# Designing a minibinder against a Pyrobaculum DUF47 family protein

The site on this DUF47 family protein from Pyrobaculum posed a problem of mixed chemistry. Its largely helical surface carried positive and negative charges, several asparagine amides, and a group of aromatic and aliphatic side chains. A binder at such a site must cover nonpolar surface while compensating polar groups for the water they lose, and a charge that suits one neighbour may repel the next.

Target sequence: MDVVTTLRYRFVRYCVNKAYAEMDLQGVPAEVVNVFDDVVNQIRDLERYFTSLESAVRVVRVDLPEKLKILRERDQALAKVFVKKMVEHCLELDEVANSKISEYLKELLSSF

Starting design, a helical minibinder of 92 residues: MSEAEEIEEELGDLSDEEKRLVRAIVRLAERPGLSEEEKEALRAFKQGVYGKNGKKVLREVLRLYKENGATDEELLEILIKNIDRIREIGRE

Folding the sequences together gives this model.
């Protein structure tokens, strides 16, 4: 599979949902956790835009950071952990790791 | 894809009972006016079923549902009462 097809079918399952499952939310205020859930849902919705390499790059470089900034504004430490887990799981996908998208995912992680 | 379909696809090879339980929980999650306690229980369930032990989490919730003779409306109460057990299984 190429990177665009891989992300279209596996981004939510392998990147987002695995990271979500691994988050420790105990002790986080309810309003922050509700923002986190909303942001994660918005990120899941981005999957439909993995239709071309150009749109995949835009998702990773523009759309994804925009959603994550909402979480960062509420709880920077929580956002950093989630981004780290999500990027790490995404890079476990060989088609992603061996593509230009991997560079942009690493850039995203370093900026948080 | 509906959230129920996502969970069923993630776990794979679910029995008809397990599918019905997933669908019932997702249906209850769509109700307006959920309390923060109910939201927390649903979140714990979702983290559990999306994690490495998703089938074990679902099977334990099914066992509790059957043992308590619960209706679909009582499923949220079962999740609330057993939130720590669900988290424990998910982390195993």
């Amino acid at each position: 599979m190429d990177v665009v097809t891989t992300l279209r079918y596996r981004f939510v399952r392998y990147c987002v949902n695995k990271a979500y499952a691994e988050m420790d939310l105990q002790g986080v205020p309810a309003e922050v956790v509700n923002v986190f859930d909303d942001v994660v849902n918005q990120i899941r919705d981005l999957e439909r835009y993995f239709t071309s390499l150009e749109s995949a790059v835009r998702v990773v470089r523009v759309d994804l950071p925009e959603k994550l900034k909402i979480l960062r504004e509420r709880d920077q430490a929580l956002a950093k952990v989630f981004v780290k887990k999500m990027v790490e799981h995404c890079l476990e996908l060989d088609e992603v790791a061996n593509s230009k998208i991997s560079e942009y995912l690493k850039e995203l992680l370093s900026s948080f | 894809m509906s959230e129920a379909e996502e969970i069923e696809e993630e776990l794979g090879d679910l029995s008809d009972e397990e599918k019905r339980l997933v669908r019932a929980i997702v249906r209850l999650a769509e109700r307006p006016g959920l309390s923060e306690e109910e939201k927390e229980a649903l979140r714990a369930f979702k983290q559990g079923v999306y994690g490495k032990n998703g089938k074990k989490v679902l099977r334990e919730v099914l066992r509790l549902y059957k043992e308590n003779g619960a209706t679909d409306e009582e499923l949220l109460e079962i999740l609330i009462k057993n939130i720590d057990r669900i988290r424990e299984i998910g982390r195993e």

Nothing here was measured; every structure and outcome is a computed prediction. Each trial applied one or more edits to the template, meaning the best design so far, and only a superior variant replaced it.

Trial 1. Y50N, in helix 3 of the binder, was far inferior to the template by the score. Binder Tyr50 had rested against target Asn17 and Tyr20, and with asparagine there the binder could not be placed reliably. Asparagine can form hydrogen bonds but has neither the reach nor the broad face of a ring, which probably mattered against these two residues.

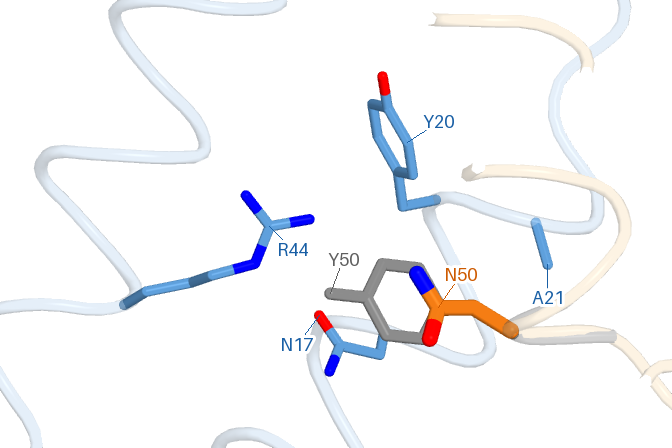
Y50N, overlaid on the template's pose, with the old side chain in gray, the new one in orange, and target Asn17, Tyr20, Ala21 and Arg44 in blue. Dashes in these pictures mark polar contacts in a single prediction; the description keeps to bonds found in a majority of the models.

Trial 2. R43N, also in helix 3, gave a far inferior score. Binder Arg43 had done two jobs, lying against target Leu25 and Val33 while forming a salt bridge with target Asp37. The variant had no dependable binding geometry, plausibly because a short, neutral amide could do neither job.

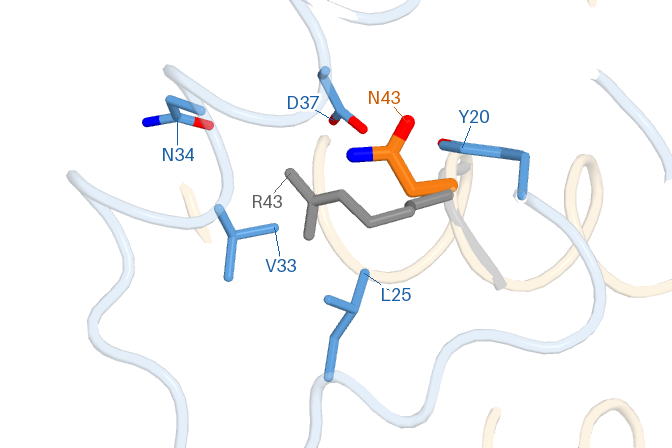
R43N, overlaid on the template's pose, with target Tyr20, Leu25, Val33, Asn34 and Asp37.

Trial 3. E10D, in helix 1, was superior by the score and entered the template. Binder Glu10 had packed against target Arg13 and formed a salt bridge with it, whereas Asp10, one methylene shorter, only grazed that residue. The contacts did not explain the gain, but this particular salt bridge was evidently dispensable.

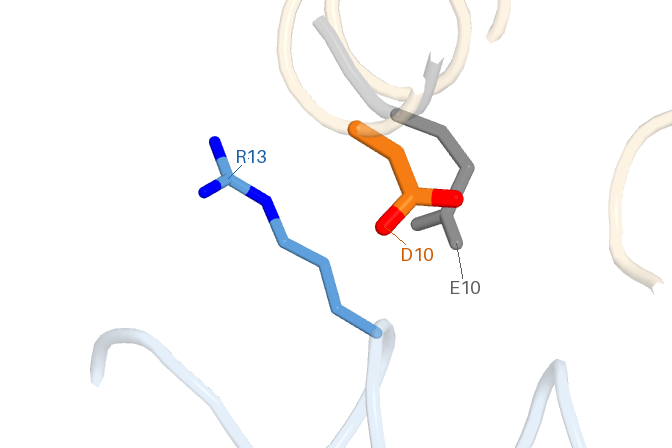
E10D beside target Arg13.

Trial 4. E6D+V26M scored as superior, and both edits were carried forward. In helix 1, binder Asp6 remained near the like charge of target Glu47, as Glu6 had been, while position 26 in helix 2 made no lasting target contact before or after. Elsewhere, binder Glu3 gained a salt bridge with target Arg44, although binder Lys46 also came close to that positive residue. The new bridge may have helped, but neither edit could be credited separately.

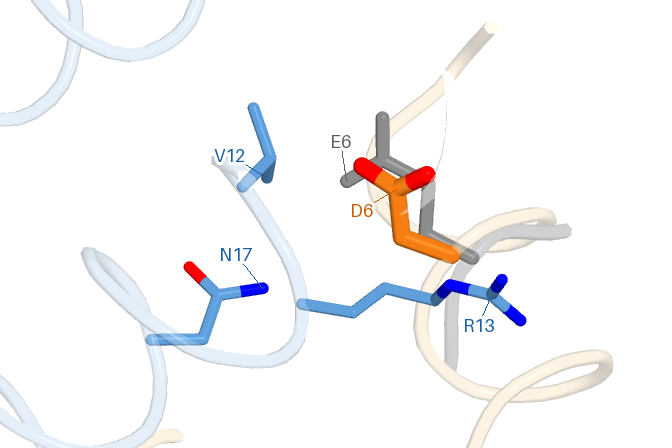
E6D with target Val12, Arg13 and Asn17.

Trial 5. E9R+E36L+Y50E proved far inferior by the score, with no credible placement on the target. In the template, binder Glu9 in helix 1 had formed a salt bridge with target Arg13, and binder Glu36 in helix 3 had hydrogen-bonded to target Asn34. Arginine would bring a like charge to the first site, leucine could not maintain the second bond, and Glu50 lacked the ring that had met target Asn17 and Tyr20. Any of these could have caused the loss.

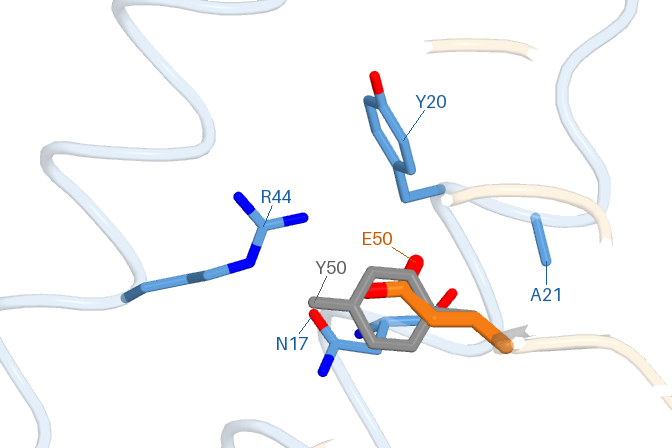
Y50E, overlaid on the template's pose, with target Asn17, Tyr20, Ala21 and Arg44.

Trial 6. With E9W+E36M+K46M, the score was far inferior. Binder Trp9 still lay against target Arg13 but could form no salt bridge, and binder Met36 exchanged the hydrogen bond to target Asn34 for contact with Ala30. Binder Met46, in helix 3, removed the like charge near target Arg44 but only brushed Tyr20. The binder also lost its Glu3 bridge to target Arg44 and its Arg43 packing against target Leu25. The added nonpolar surface apparently did not repay these losses.

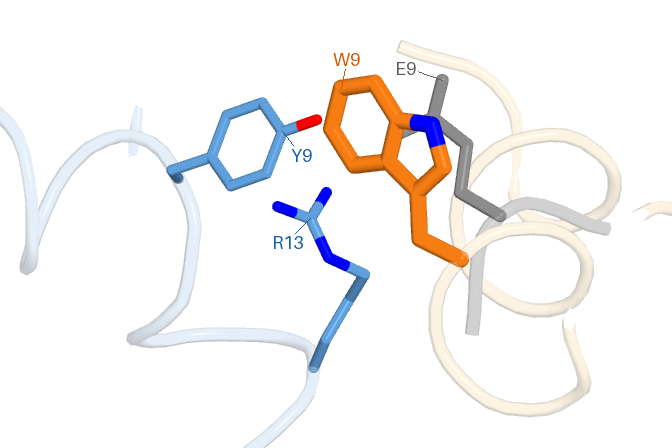
E9W with target Tyr9 and Arg13.

Trial 7. D10M alone left the design far inferior by the score. Binder Asp10 had made only glancing contact with target Arg13, yet the methionine variant could not be positioned with confidence. Losing so little contact did not readily explain so large a drop, although removing a negative charge near the arginine may have mattered in this template.

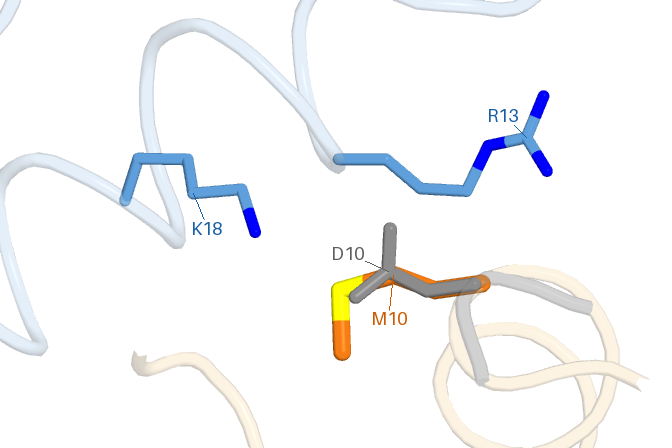
D10M, overlaid on the template's pose, with target Arg13 and Lys18.

Trial 8. M1S, in the loop at the binder's amino terminus, earned a superior score and was kept. Binder Met1 had no consistent partner, while Ser1 made light contact with target Glu47. A small hydroxyl-bearing residue plausibly suited the neighbourhood of a carboxylate, though the contact was too slight to be a full explanation.

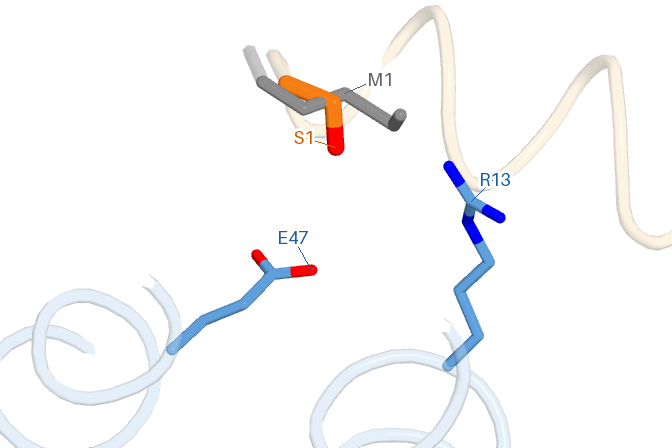
M1S with target Arg13 and Glu47.

Trial 9. D10M+Y50N was far inferior to the new template by the score. In that template, binder Asp10 skimmed target Arg13, while binder Tyr50 lay against target Asn17 and shared a backbone hydrogen bond with Lys18. No trustworthy complex emerged for the variant. Each edit had already been harmful alone, and the presence of binder Ser1 did not rescue the pair.

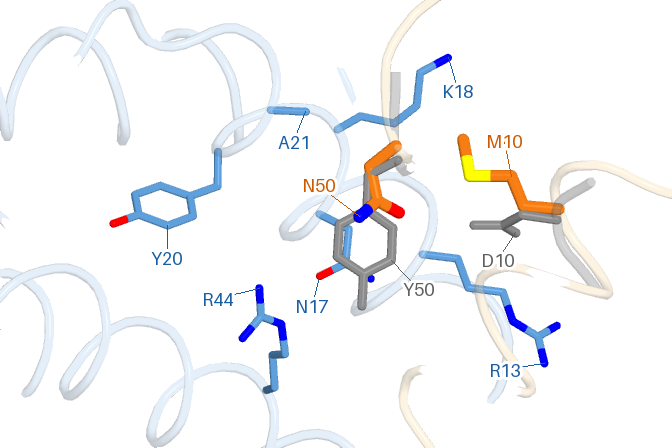
D10M+Y50N with target Arg13, Asn17, Lys18, Tyr20, Ala21 and Arg44.

Trial 10. Y50N, now by itself on the template carrying Ser1, scored as far inferior. The contacts of binder Tyr50 with target Asn17 and Lys18 gave way to an uncertain placement of the whole binder. This edit was thus enough to cause a large loss, so the previous trial revealed little about binder Met10.

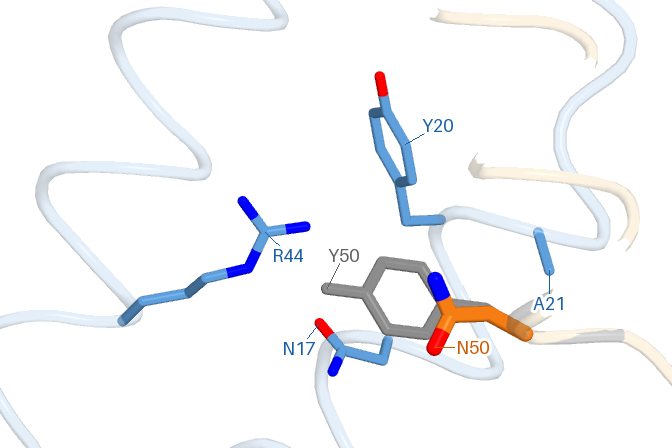
Y50N with target Asn17, Tyr20, Ala21 and Arg44.

Trial 11. For E3Q+Y50N, the result was far inferior by the score. This time a complex could be modelled, in which binder Asn50 still met target Asn17 but lacked the backbone hydrogen bond with Lys18. In helix 1, binder Gln3 gave up the salt bridge to target Arg44 and only brushed that residue and Asn41. Since Y50N was damaging alone, the effect of E3Q remained unclear.

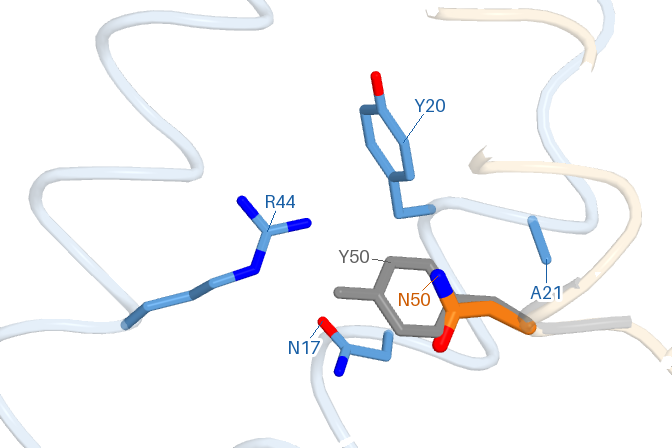
Y50N shown near target Asn17, Tyr20, Ala21 and Arg44.

Trial 12. D6T+Q47F+Y50S produced a far inferior score and no reliable complex. Binder Asp6 had lain against target Arg13. Binder Gln47, in helix 3, had hydrogen-bonded to the backbone of target Tyr20 and Met23 while packing against Tyr20 and Ala21. A phenylalanine side chain cannot make those bonds, and serine at binder position 50 removed the ring as well. Both changes were plausible causes, but the three edits could not be separated.

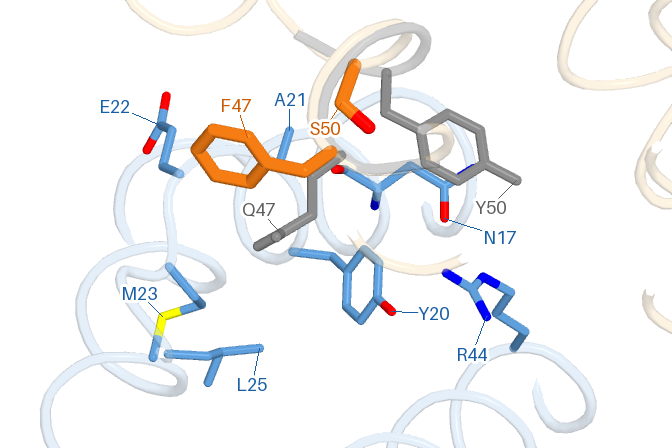
Q47F+Y50S, overlaid on the template's pose, with target residues including Asn17, Tyr20, Ala21 and Met23.

Trial 13. S1M+D6E+D10E, which restored three starting residues, was far inferior by the score. Binder Met1 lost touch with target Glu47, and binder Glu6 left target Arg13 for faint contacts with Val12 and Arg44. Binder Glu10 regained its salt bridge to target Arg13, but that did not compensate. Because binder Met26 was still present, the result suggested that the three reversed edits together had supplied much of the earlier gain.

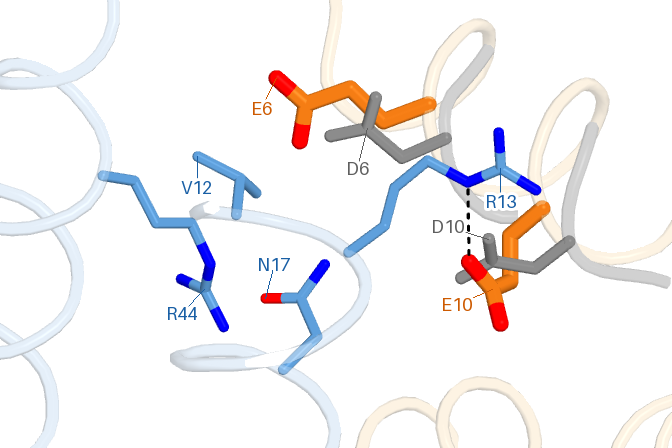
D6E+D10E with target Val12, Arg13, Asn17 and Arg44.

Trial 14. E36G+K39M+R43L, all in helix 3, came out far inferior by the score. Binder Gly36 lost the hydrogen bond to target Asn34 and scarcely reached Ala30, while binder Met39 made fuller contact with that asparagine than Lys39 had. Binder Leu43 covered target Tyr20, Leu25 and Val33 but could not pair with Asp37, which formed a salt bridge with binder Lys46 instead. Packing against target Arg44 passed from binder Glu3 to Tyr50. The lost polar contacts may have outweighed the new ones, and glycine may also have loosened the helix.

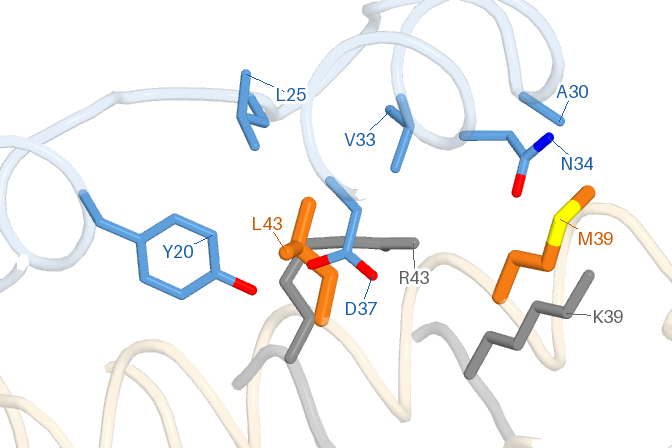
K39M+R43L with target Tyr20, Leu25, Ala30, Val33, Asn34 and Asp37.

Trial 15. E92Q, in the binder's carboxy-terminal loop, left the score essentially unchanged and was not kept. Neither Glu92 nor Gln92 made sustained contact with the target, which fitted the small consequence of removing this charge.

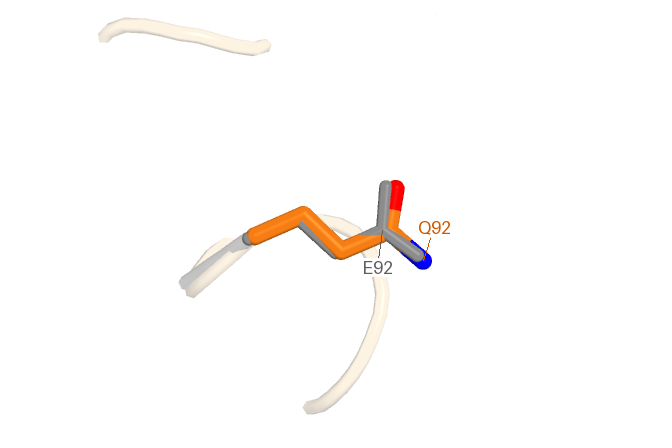
E92Q, with no target residue close enough to be drawn.

Trial 16. E3Q+D10M+R91K was superior by the score, and all three edits joined the template. Binder Gln3 lost the salt bridge to target Arg44 but stayed packed against it and hydrogen-bonded to Asn41. Binder Met10 lay across target Arg13 and Asn17, where its long, flexible side chain could cover more than aspartate had. Position 91, in binder helix 5, had no steady target contact in either form. Binder Ser1 also gained hydrogen bonds to target Glu47, including a backbone bond. Since D10M had been harmful in trial 7, its effect probably depended on the accompanying residues, and no single edit could be credited.

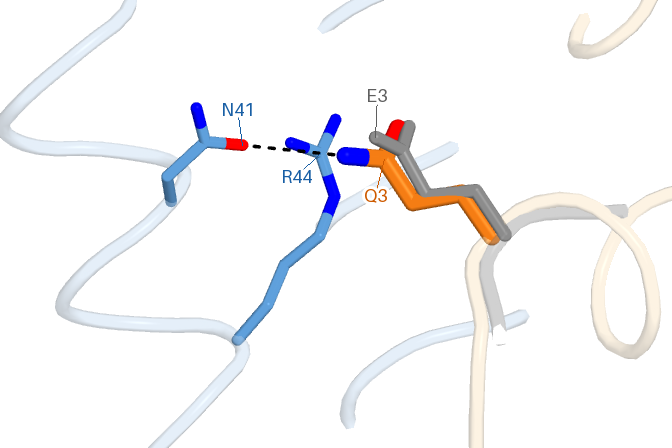
E3Q with target Asn41 and Arg44.

Trial 17. S1P made the design inferior by the score. Binder Pro1 kept only a marginal contact with target Glu47 in place of the hydrogen bonds made by Ser1. Proline has no hydroxyl and ties its backbone nitrogen into a ring, which probably made it a poorer partner for the carboxylate.

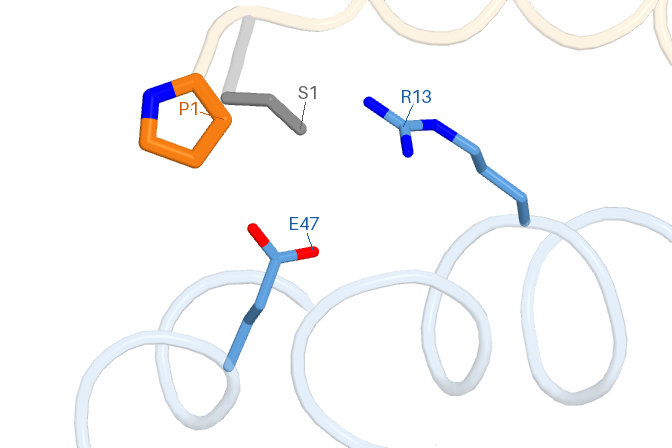
S1P with target Arg13 and Glu47.

Trial 18. After S1K, the score was far inferior. Despite its complementary charge, binder Lys1 hardly reached target Glu47, and the hydrogen bonds disappeared. Target Arg13 also lost its packing with binder Asp6 and Glu9 and its salt bridge with Asp6. The long, positive side chain may have disturbed how helix 1 sat beside that arginine.

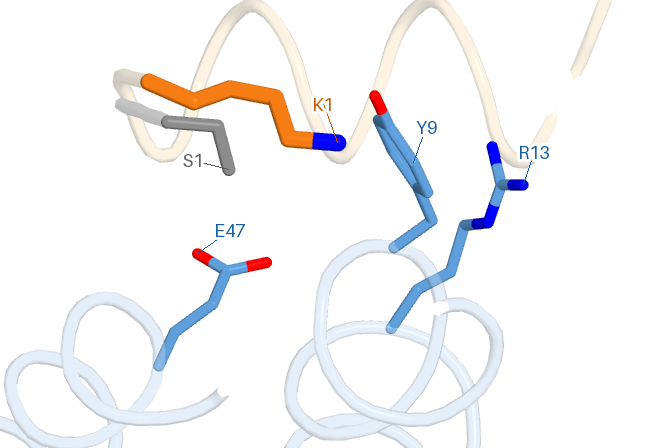
S1K with target Tyr9, Arg13 and Glu47.

Trial 19. E36Q+L75A scored about level with the template and was not adopted. Binder Gln36 preserved the hydrogen bond that Glu36 had made to target Asn34, suggesting that this contact needed a polar group more than a charge. Position 75, in binder helix 5, had no persistent target contact as either leucine or alanine.

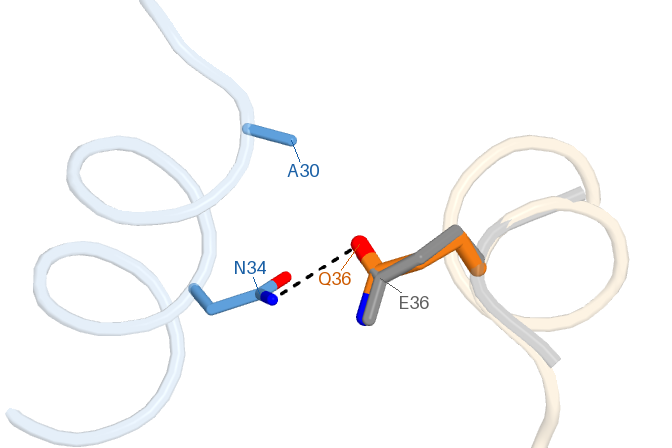
E36Q with target Ala30 and Asn34.

The best design overall came from trial 16. It carried M1S+E3Q+E6D+E10M+V26M+R91K relative to the starting design, was far superior to it by the score, and had a confidently predicted interface.

Final sequence: SSQAEDIEEMLGDLSDEEKRLVRAIMRLAERPGLSEEEKEALRAFKQGVYGKNGKKVLREVLRLYKENGATDEELLEILIKNIDRIREIGKE

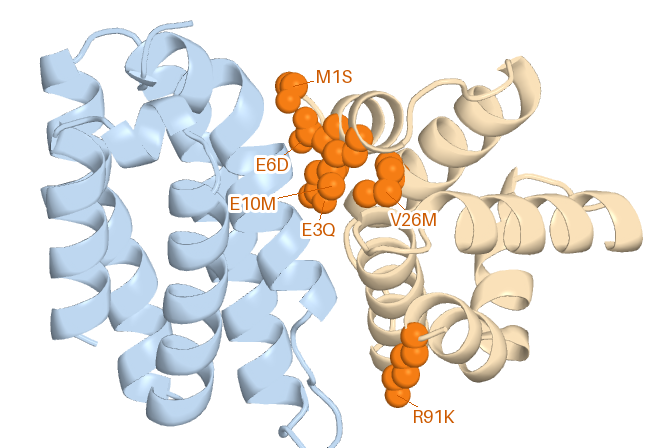
The whole final complex, with the target in pale blue, the binder in pale orange, and side chains that differ from the start as orange spheres.

Along binder helix 3, the predictions favored side chains that combined packing with polar chemistry. Arg43 covered target Leu25 and Val33, paired with Asp37 and hydrogen-bonded to Asn34, while binder Tyr50 set its ring against target Asn17 and Tyr20. Single edits supported both positions. Binder Gln47 supplied an amide for the target backbone at Tyr20 and Met23, though it was never changed alone. Binder position 36 appeared to need a hydrogen-bonding partner for target Asn34, either glutamate or glutamine.

At the binder's amino terminus and along helix 1, the predictions favored a small hydrogen-bond donor, Ser1, beside target Glu47, and the acidic Asp6 and Glu9 against target Arg13. Binder Gln3, facing target Asn41 and Arg44, and binder Met10, across target Arg13 and Asn17, were favored only as part of a combination. The predictions argued against shortening binder Arg43 or Tyr50, placing proline or lysine at position 1, and exchanging several polar contacts for nonpolar ones at once. They did not reward every salt bridge, and the preferred design met this target with a mixture of close packing, hydrogen bonds and well-placed charges.